User: What surface does this minibinder cover on UPF0262 protein Nwi_0248 from Nitrobacter winogradskyi?

Target: MSKETPSEDDSRHRIVAVTLDEDSIGRSGPDIEHERAIAIYDLVEKNLFAPEGAEGGPFTLHIAITGNRLMFDIRREDGAPVVTHLLSLTPFRRIVKDYFMICDSYYQAIRTATPDKIEAIDMGRRGIHDEGSRTLQERLNGKVHVDFETARRLFTLISVLHWKGNA

Starting binder: KKKKKKKKRKKIDFYFEAKVEKLVEYLLKEEGISEESLEFVYEIFIKRRRQNRDDFFFISFLLSIIKR

This is the structural model for those sequences.
């Protein structure tokens, strides 16, 4: 007889706070810091985040970038460590680059192109974002279960962390 | 006395709408941009607003390009 069908409360399988490692990520100008804060707020507001083998949350997530790796340091709300995962950034670098490049194309299309072409580029940028989100979700498979909307928010945050901006 | 709290407009939705309005404002100052294209931009981000918020960073990046 199976005993593994508990009705988990969604409020337990989520991140309630995200912090960025100052030593490895550093600070940026005010505009980029604002966008980082918005991406974090949007992720934290609603998410599904279930580390494999963990009894429950809610969790906090500390993110660092060391070399070519993304580090997820996952803890319980009281600070107790749960797990640390390292993910290679290699599959994301090209996707993020393509995303920034198509954003430039979008602006040029607004200036010089028809609505049909603007819509095609808009669909393309959404497709690139979906690709990045699915790639992240796949790389987390077996480590942390996230739904696709959570993966989208995480990919957006990764993209913001690679944004160089004006400063 | 009864009352059910109505859904409250999220602060982040207000910021998103303000960013789109700022984008349109800057685009209106550009020469050669057709009204058709401006209305389509408004439709994409405001009228069609899909229920994900992936567009937030995208709008901010567009604004940074325009300001350069």
């Amino acid at each position: 007889m199976s005993k593994e069908t508990p009705s988990e409360d969604d409020s337990r399988h989520r991140i309630v706070a995200v912090t960025l490692d100052e030593d490895s990520i550093g600070r940026s100008g005010p505009d980029i810091e604002h966008e980082r804060a918005i991406a974090i707020y949007d992720l934290v507001e609603k998410n599904l985040f279930a580390p494999e083998g963990a009894e429950g949350g809610p969790f906090t997530l500390h993110i660092a970038i060391t070399g070519n790796r993304l580090m997820f340091d996952i803890r319980r709300e009281d600070g107790a460590p749960v797990v640390t995962h390292l993910l290679s950034l290699t599959p994301f670098r090209r996707i993020v680059k393509d995303y920034f490049m198509i954003c430039d194309s979008y602006y040029q299309a607004i200036r010089t192109a028809t609505p049909d072409k603007i819509e095609a580029i808009d669909m393309g940028r959404r497709g690139i974002h979906d690709e990045g989100s699915r790639t992240l979700q796949e790389r987390l498979n077996g480590k942390v279960h996230v739904d696709f909307e959570t993966a989208r928010r995480l990919f957006t945050l990764i993209s913001v962390l690679h944004w160089k901006g004006n400063a | 006395k009864k009352k059910k709290k109505k859904k409250k407009r999220k602060k982040i939705d207000f910021y998103f709408e303000a960013k789109v309005e700022k984008l349109v404002e800057y685009l209106l100052k550009e020469e050669g941009i057709s009204e058709e294209s401006l209305e389509f931009v408004y439709e994409i981000f405001i009228k069609r607003r899909r229920q994900n918020r992936d567009d937030f960073f995208f709008i901010s990046f567009l604004l940074s390009i325009i300001k350069r």

Advisor: It covers a mostly helical surface, with aromatic and aliphatic patches among charged side chains. All structures and outcomes here are predictions, with no affinity measurements behind them. Each variant is built on and compared with the best design so far, the template.

User: What does I44→K/R50→E do?

Advisor: The predicted effect is neutral, so the template stays. I44 rests against target D122. Lysine adds salt bridges to target E119 and D122 but nears the like-charged R126, while binder R48 loses its E119 bridge, so gains and losses may cancel. Neither residue at 50 makes a lasting contact.

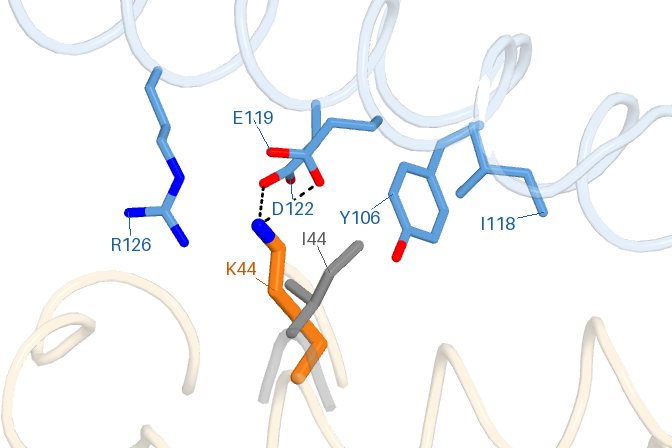
I44→K, with the old side chain gray, the new one orange, and target residues including E119, D122 and R126 blue. Here and below, any dashes link polar atoms that lie close in one sampled model; the text goes by what most predictions agree on, which may be fewer bonds.

User: And V41→H/F58→I/L62→K?

Advisor: The predicted effect is strongly negative. In the template, V41 meets target I110, F58 meets target C103, Y106 and R125, and L62 meets target Y106 and Y107. The variant cannot be placed reliably. Polar groups probably suit this greasy patch poorly, though no swap is tested alone.

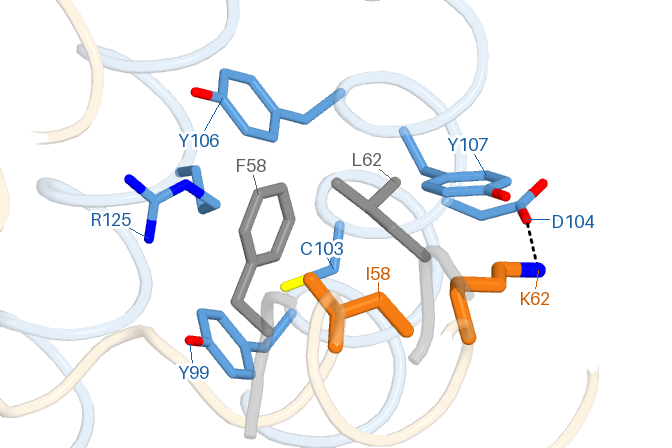
F58→I and L62→K beside target C103, Y106, Y107 and R125.

User: What about F58→L/I66→A?

Advisor: This pair has a positive predicted effect and becomes the template. Both smaller side chains keep their target partners: C103, Y106 and R125 for L58, and Y107 for A66. Elsewhere, binder K5 gains a backbone hydrogen bond with target Y41, and binder Y15 reaches target H34. Less bulk may help the binder settle.

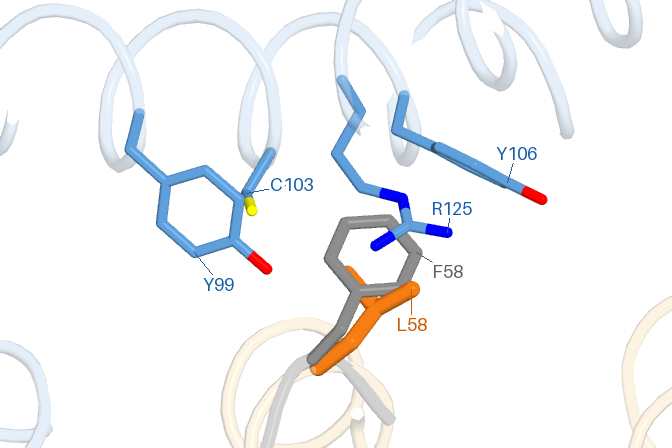
F58→L among target Y99, C103, Y106 and R125.

User: How does R9→E/F56→D/L58→F fare?

Advisor: Its predicted effect is strongly negative, leaving no dependable bound model. Binder R9 normally bridges target D42 and E45, and binder F56 covers target I38. The new acids plausibly bring repulsion and remove hydrophobic cover. F58 is a less likely culprit, since the starting design accommodates it.

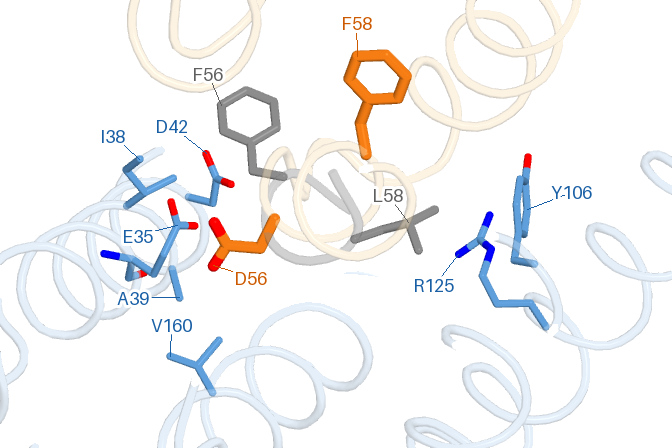
L58→F and F56→D, overlaid on the template's pose, near target I38, D42, Y106 and R125.

User: And F45→R/A66→E?

Advisor: The predicted effect is again strongly negative, with no trustworthy placement. In the template, F45 lies against target Y106 and A66 against target Y107. Charges may be costly to bury against these rings.

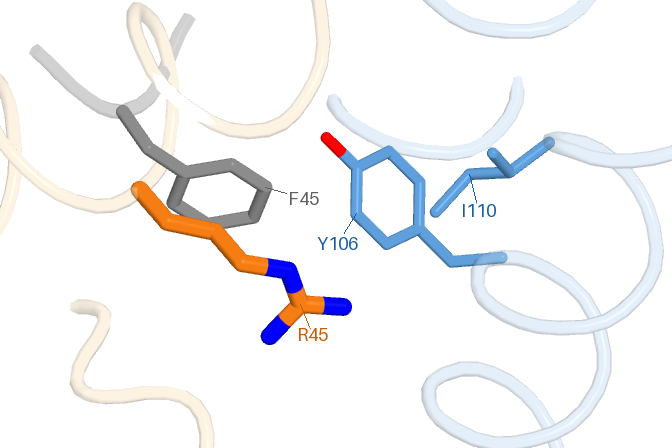
F45→R beside target Y106 and I110.

User: What happens with K8→I/R9→M/N52→K?

Advisor: A negative effect is predicted. I8 keeps the contact with target Y41, but M9 only grazes the surface and gives up the salt bridges to target D42 and E45. K52 replaces a marginal contact with a positive charge near target R152. Either electrostatic change could contribute.

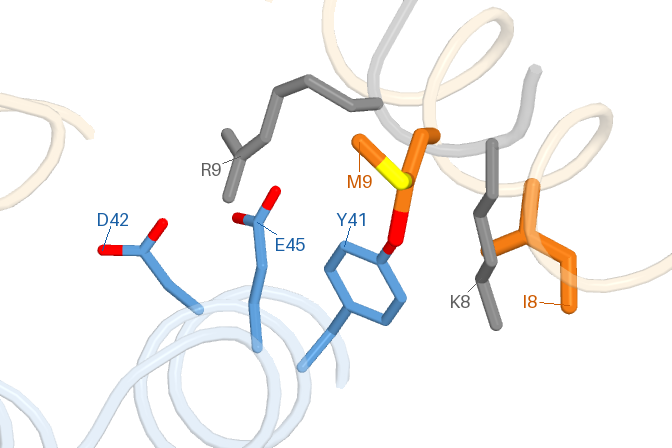
R9→M and K8→I near target Y41, D42 and E45.

User: What about L23→K?

Advisor: This single swap has a strongly negative predicted effect, and no convincing complex emerges. L23 only brushes target Y107, so its contacts do not explain the size of the loss. It may help hold the binder's helices together.

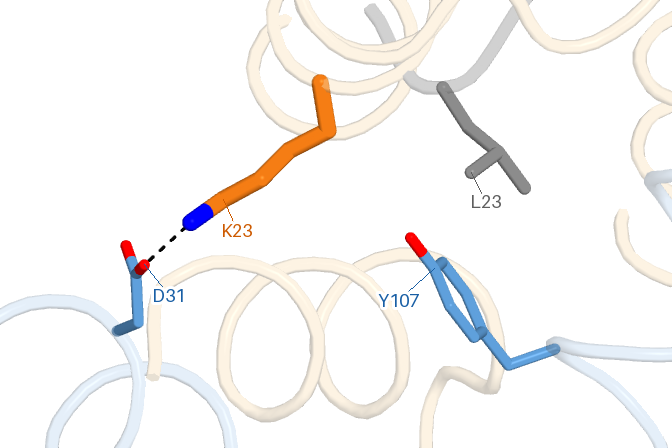
L23→K with target D31 and Y107.

User: And F61→Y?

Advisor: The predicted effect is neutral, and F61 stays. Tyrosine retains the packing against target F100, C103 and W163 and adds a hydrogen bond to target D104. That bond may merely repay the cost of stripping water from the hydroxyl.

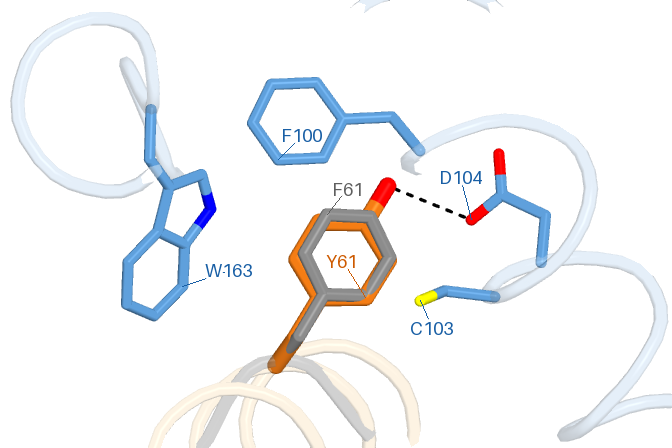
F61→Y among target F100, C103, D104 and W163.

User: What does K5→S/I44→L/F57→L do?

Advisor: The predicted effect is positive, and all three swaps enter the template. S5 keeps the backbone hydrogen bond with target Y41 while removing a positive charge near target R14. Position 44 remains peripheral, and L57 meets the same target residues as F57: Y99, F100, V160 and W163. Reduced repulsion or an easier fit could be responsible.

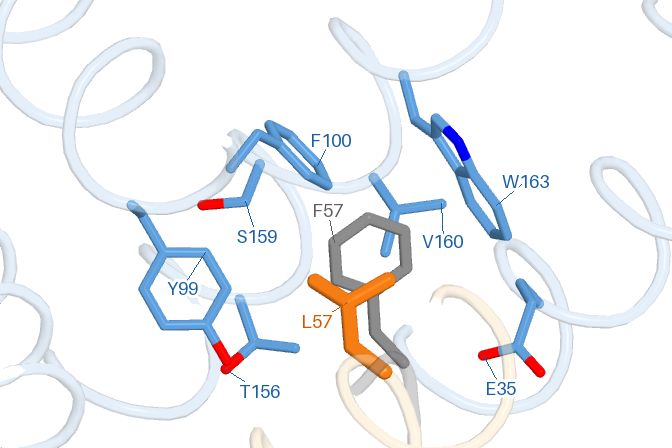
F57→L among target Y99, F100, V160 and W163.

User: How about D54→E?

Advisor: It comes out neutral in the predictions, so D54 remains. Glutamate keeps the contact with target H129 and the bridge to R152, but loses aspartate's links to target Y99 and R125. New contacts elsewhere, including binder R48 with target D122, may compensate.

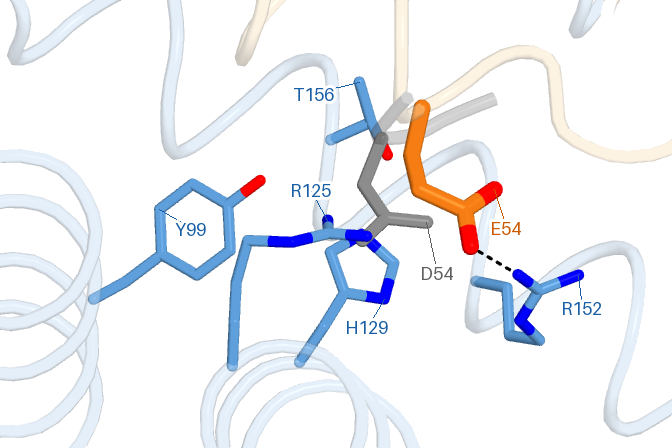
D54→E near target Y99, R125, H129 and R152.

User: And R9→K?

Advisor: Here the predicted effect is negative. Arginine lies against target Y41 and bridges D42 and E45, whereas lysine holds no stable contact. Binder S5 and K8 also lose contacts with that tyrosine. Charge alone seems insufficient: arginine's flat, branched tip can lie on a ring while engaging two acids.

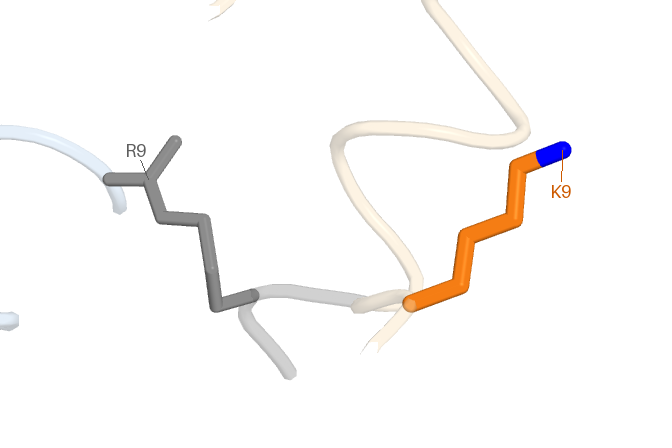
R9→K, with the old binder overlaid on the new pose and no target residue near enough to draw.

User: What about F40→Y?

Advisor: A positive effect is predicted, making this the template. The ring still rests on target P115 and I118, and now hydrogen bonds to target E119. Binder S34 also gains a bond to the backbone of target A113. Tyrosine appears to suit this boundary between nonpolar and acidic surface.

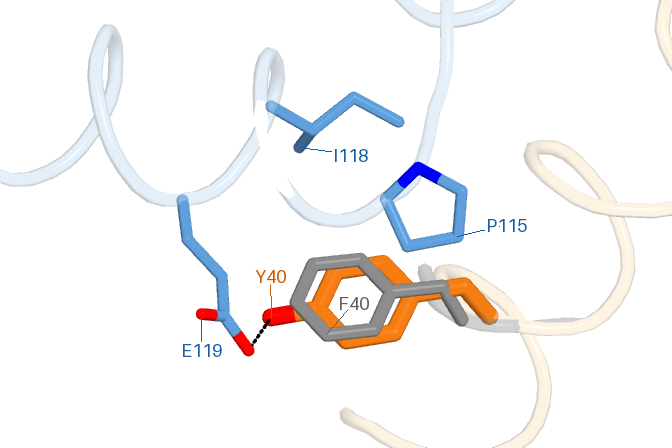
F40→Y beside target P115, I118 and E119.

User: How does Y15→S fare?

Advisor: Its predicted effect is strongly negative. Serine hydrogen bonds to target H34 where tyrosine packs against it, and binder R50 loses a bridge to target D122. A small polar contact apparently cannot replace the ring's broad surface.

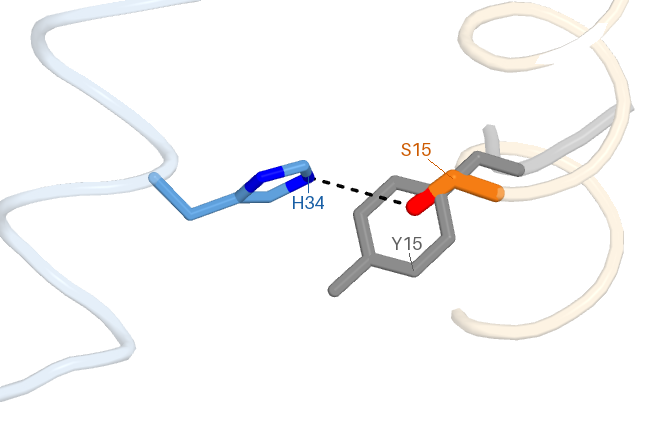
Y15→S beside target H34.

User: And Y40→F/I65→K?

Advisor: Together they have a negative predicted effect. F40 forfeits the hydrogen bond to target E119, while K65 stays against target Y107 and adds a bridge to D104. Undoing the favorable tyrosine swap is the likelier cause.

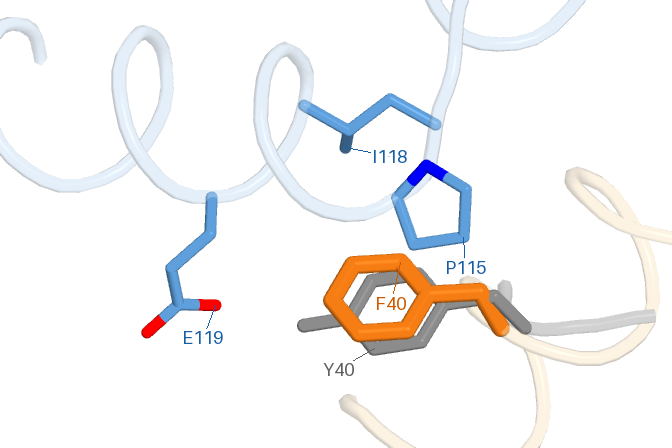
Y40→F beside target P115, I118 and E119.

User: What happens with D55→W/L57→M/L58→Y?

Advisor: The predicted effect is strongly negative. W55 loses aspartate's bridge to target R125 and finds no steady partner. M57 and Y58 keep their predecessors' neighbors, with M57 also reaching target S159 and E35. The lost charge pair or the added bulk may be to blame.

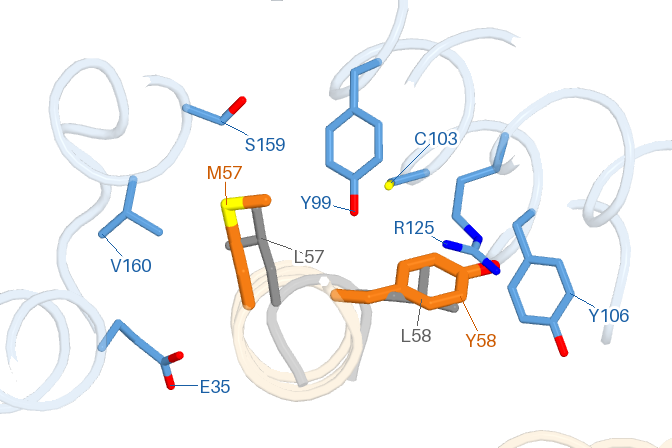
L57→M and L58→Y among target Y99, C103, Y106, R125 and V160.

User: What about I65→K alone?

Advisor: Its predicted effect is neutral, so I65 stays. Lysine again touches target Y107 and bridges D104, but binder E30 and A66 lose contacts with that tyrosine. This supports Y40→F as the harmful half of the earlier pair.

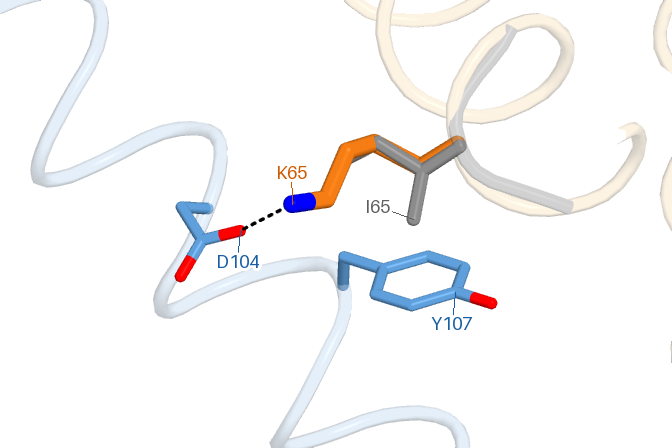
I65→K beside target D104 and Y107.

User: And Y40→F/R53→L/F56→T?

Advisor: The predicted effect is negative. F40 loses the bond to target E119, and L53 rests against target R152 and R153 without arginine's bridge to E45. T56 hydrogen bonds to target E35 but offers I38 a smaller surface. Since the swap at 40 could explain the decline, the cost of the others is uncertain.

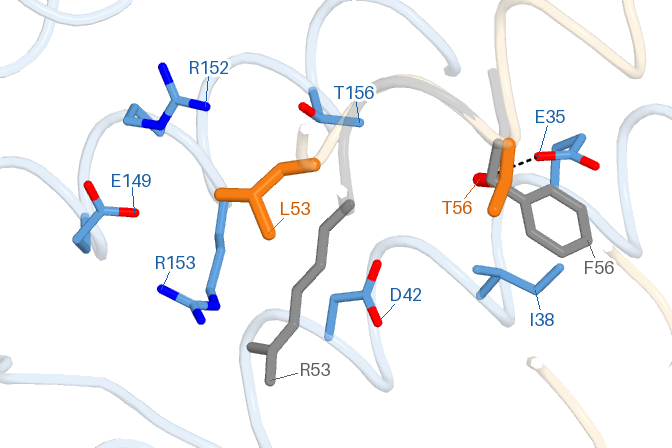
R53→L and F56→T near target E35, I38, R152 and R153.

User: Which design is best overall?

Advisor: The template carrying K5→S/F40→Y/I44→L/F57→L/F58→L/I66→A. Relative to the start, the predicted effect is strongly positive, and the interface is modelled with confidence.

Final binder: KKKKSKKKRKKIDFYFEAKVEKLVEYLLKEEGISEESLEYVYELFIKRRRQNRDDFLLISFLLSIAKR

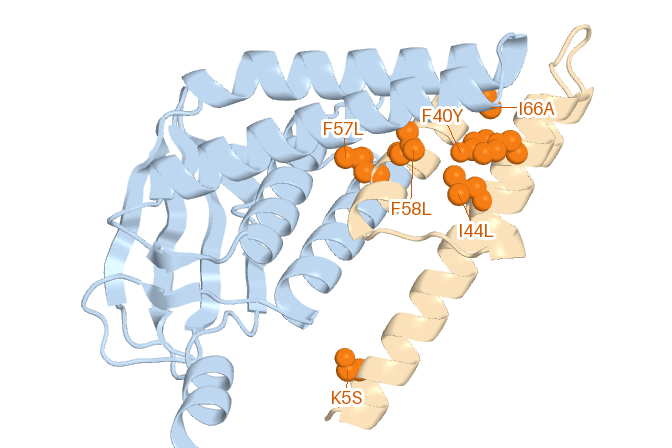
The final complex, with the target pale blue, the binder pale orange, and side chains that differ from the start as orange spheres.

User: What does this target want from a binder?

Advisor: The predictions favor a nonpolar center, with binder L57, L58, F61 and L62 covering target Y99, F100, C103, Y106, Y107 and W163. Leucine suffices at 57 and 58, although both arrive alongside other swaps.

Around that center, single swaps give the clearest preferences: arginine at 9 for target Y41, D42 and E45, tyrosine over serine at 15 for target H34, and tyrosine at 40 for target P115, I118 and E119. Either acid at 54 pairs with target R152. More tentatively, the predictions favor keeping D55 for target R125 and F56 for target I38.

They disfavor lysine at binder position 23, and combinations that put charges at 45, 56, 62 or 66. Extra polar contacts from 44, 61 or 65 bring no clear predicted gain, and trading ring packing for a hydrogen bond, as at 15, is best avoided.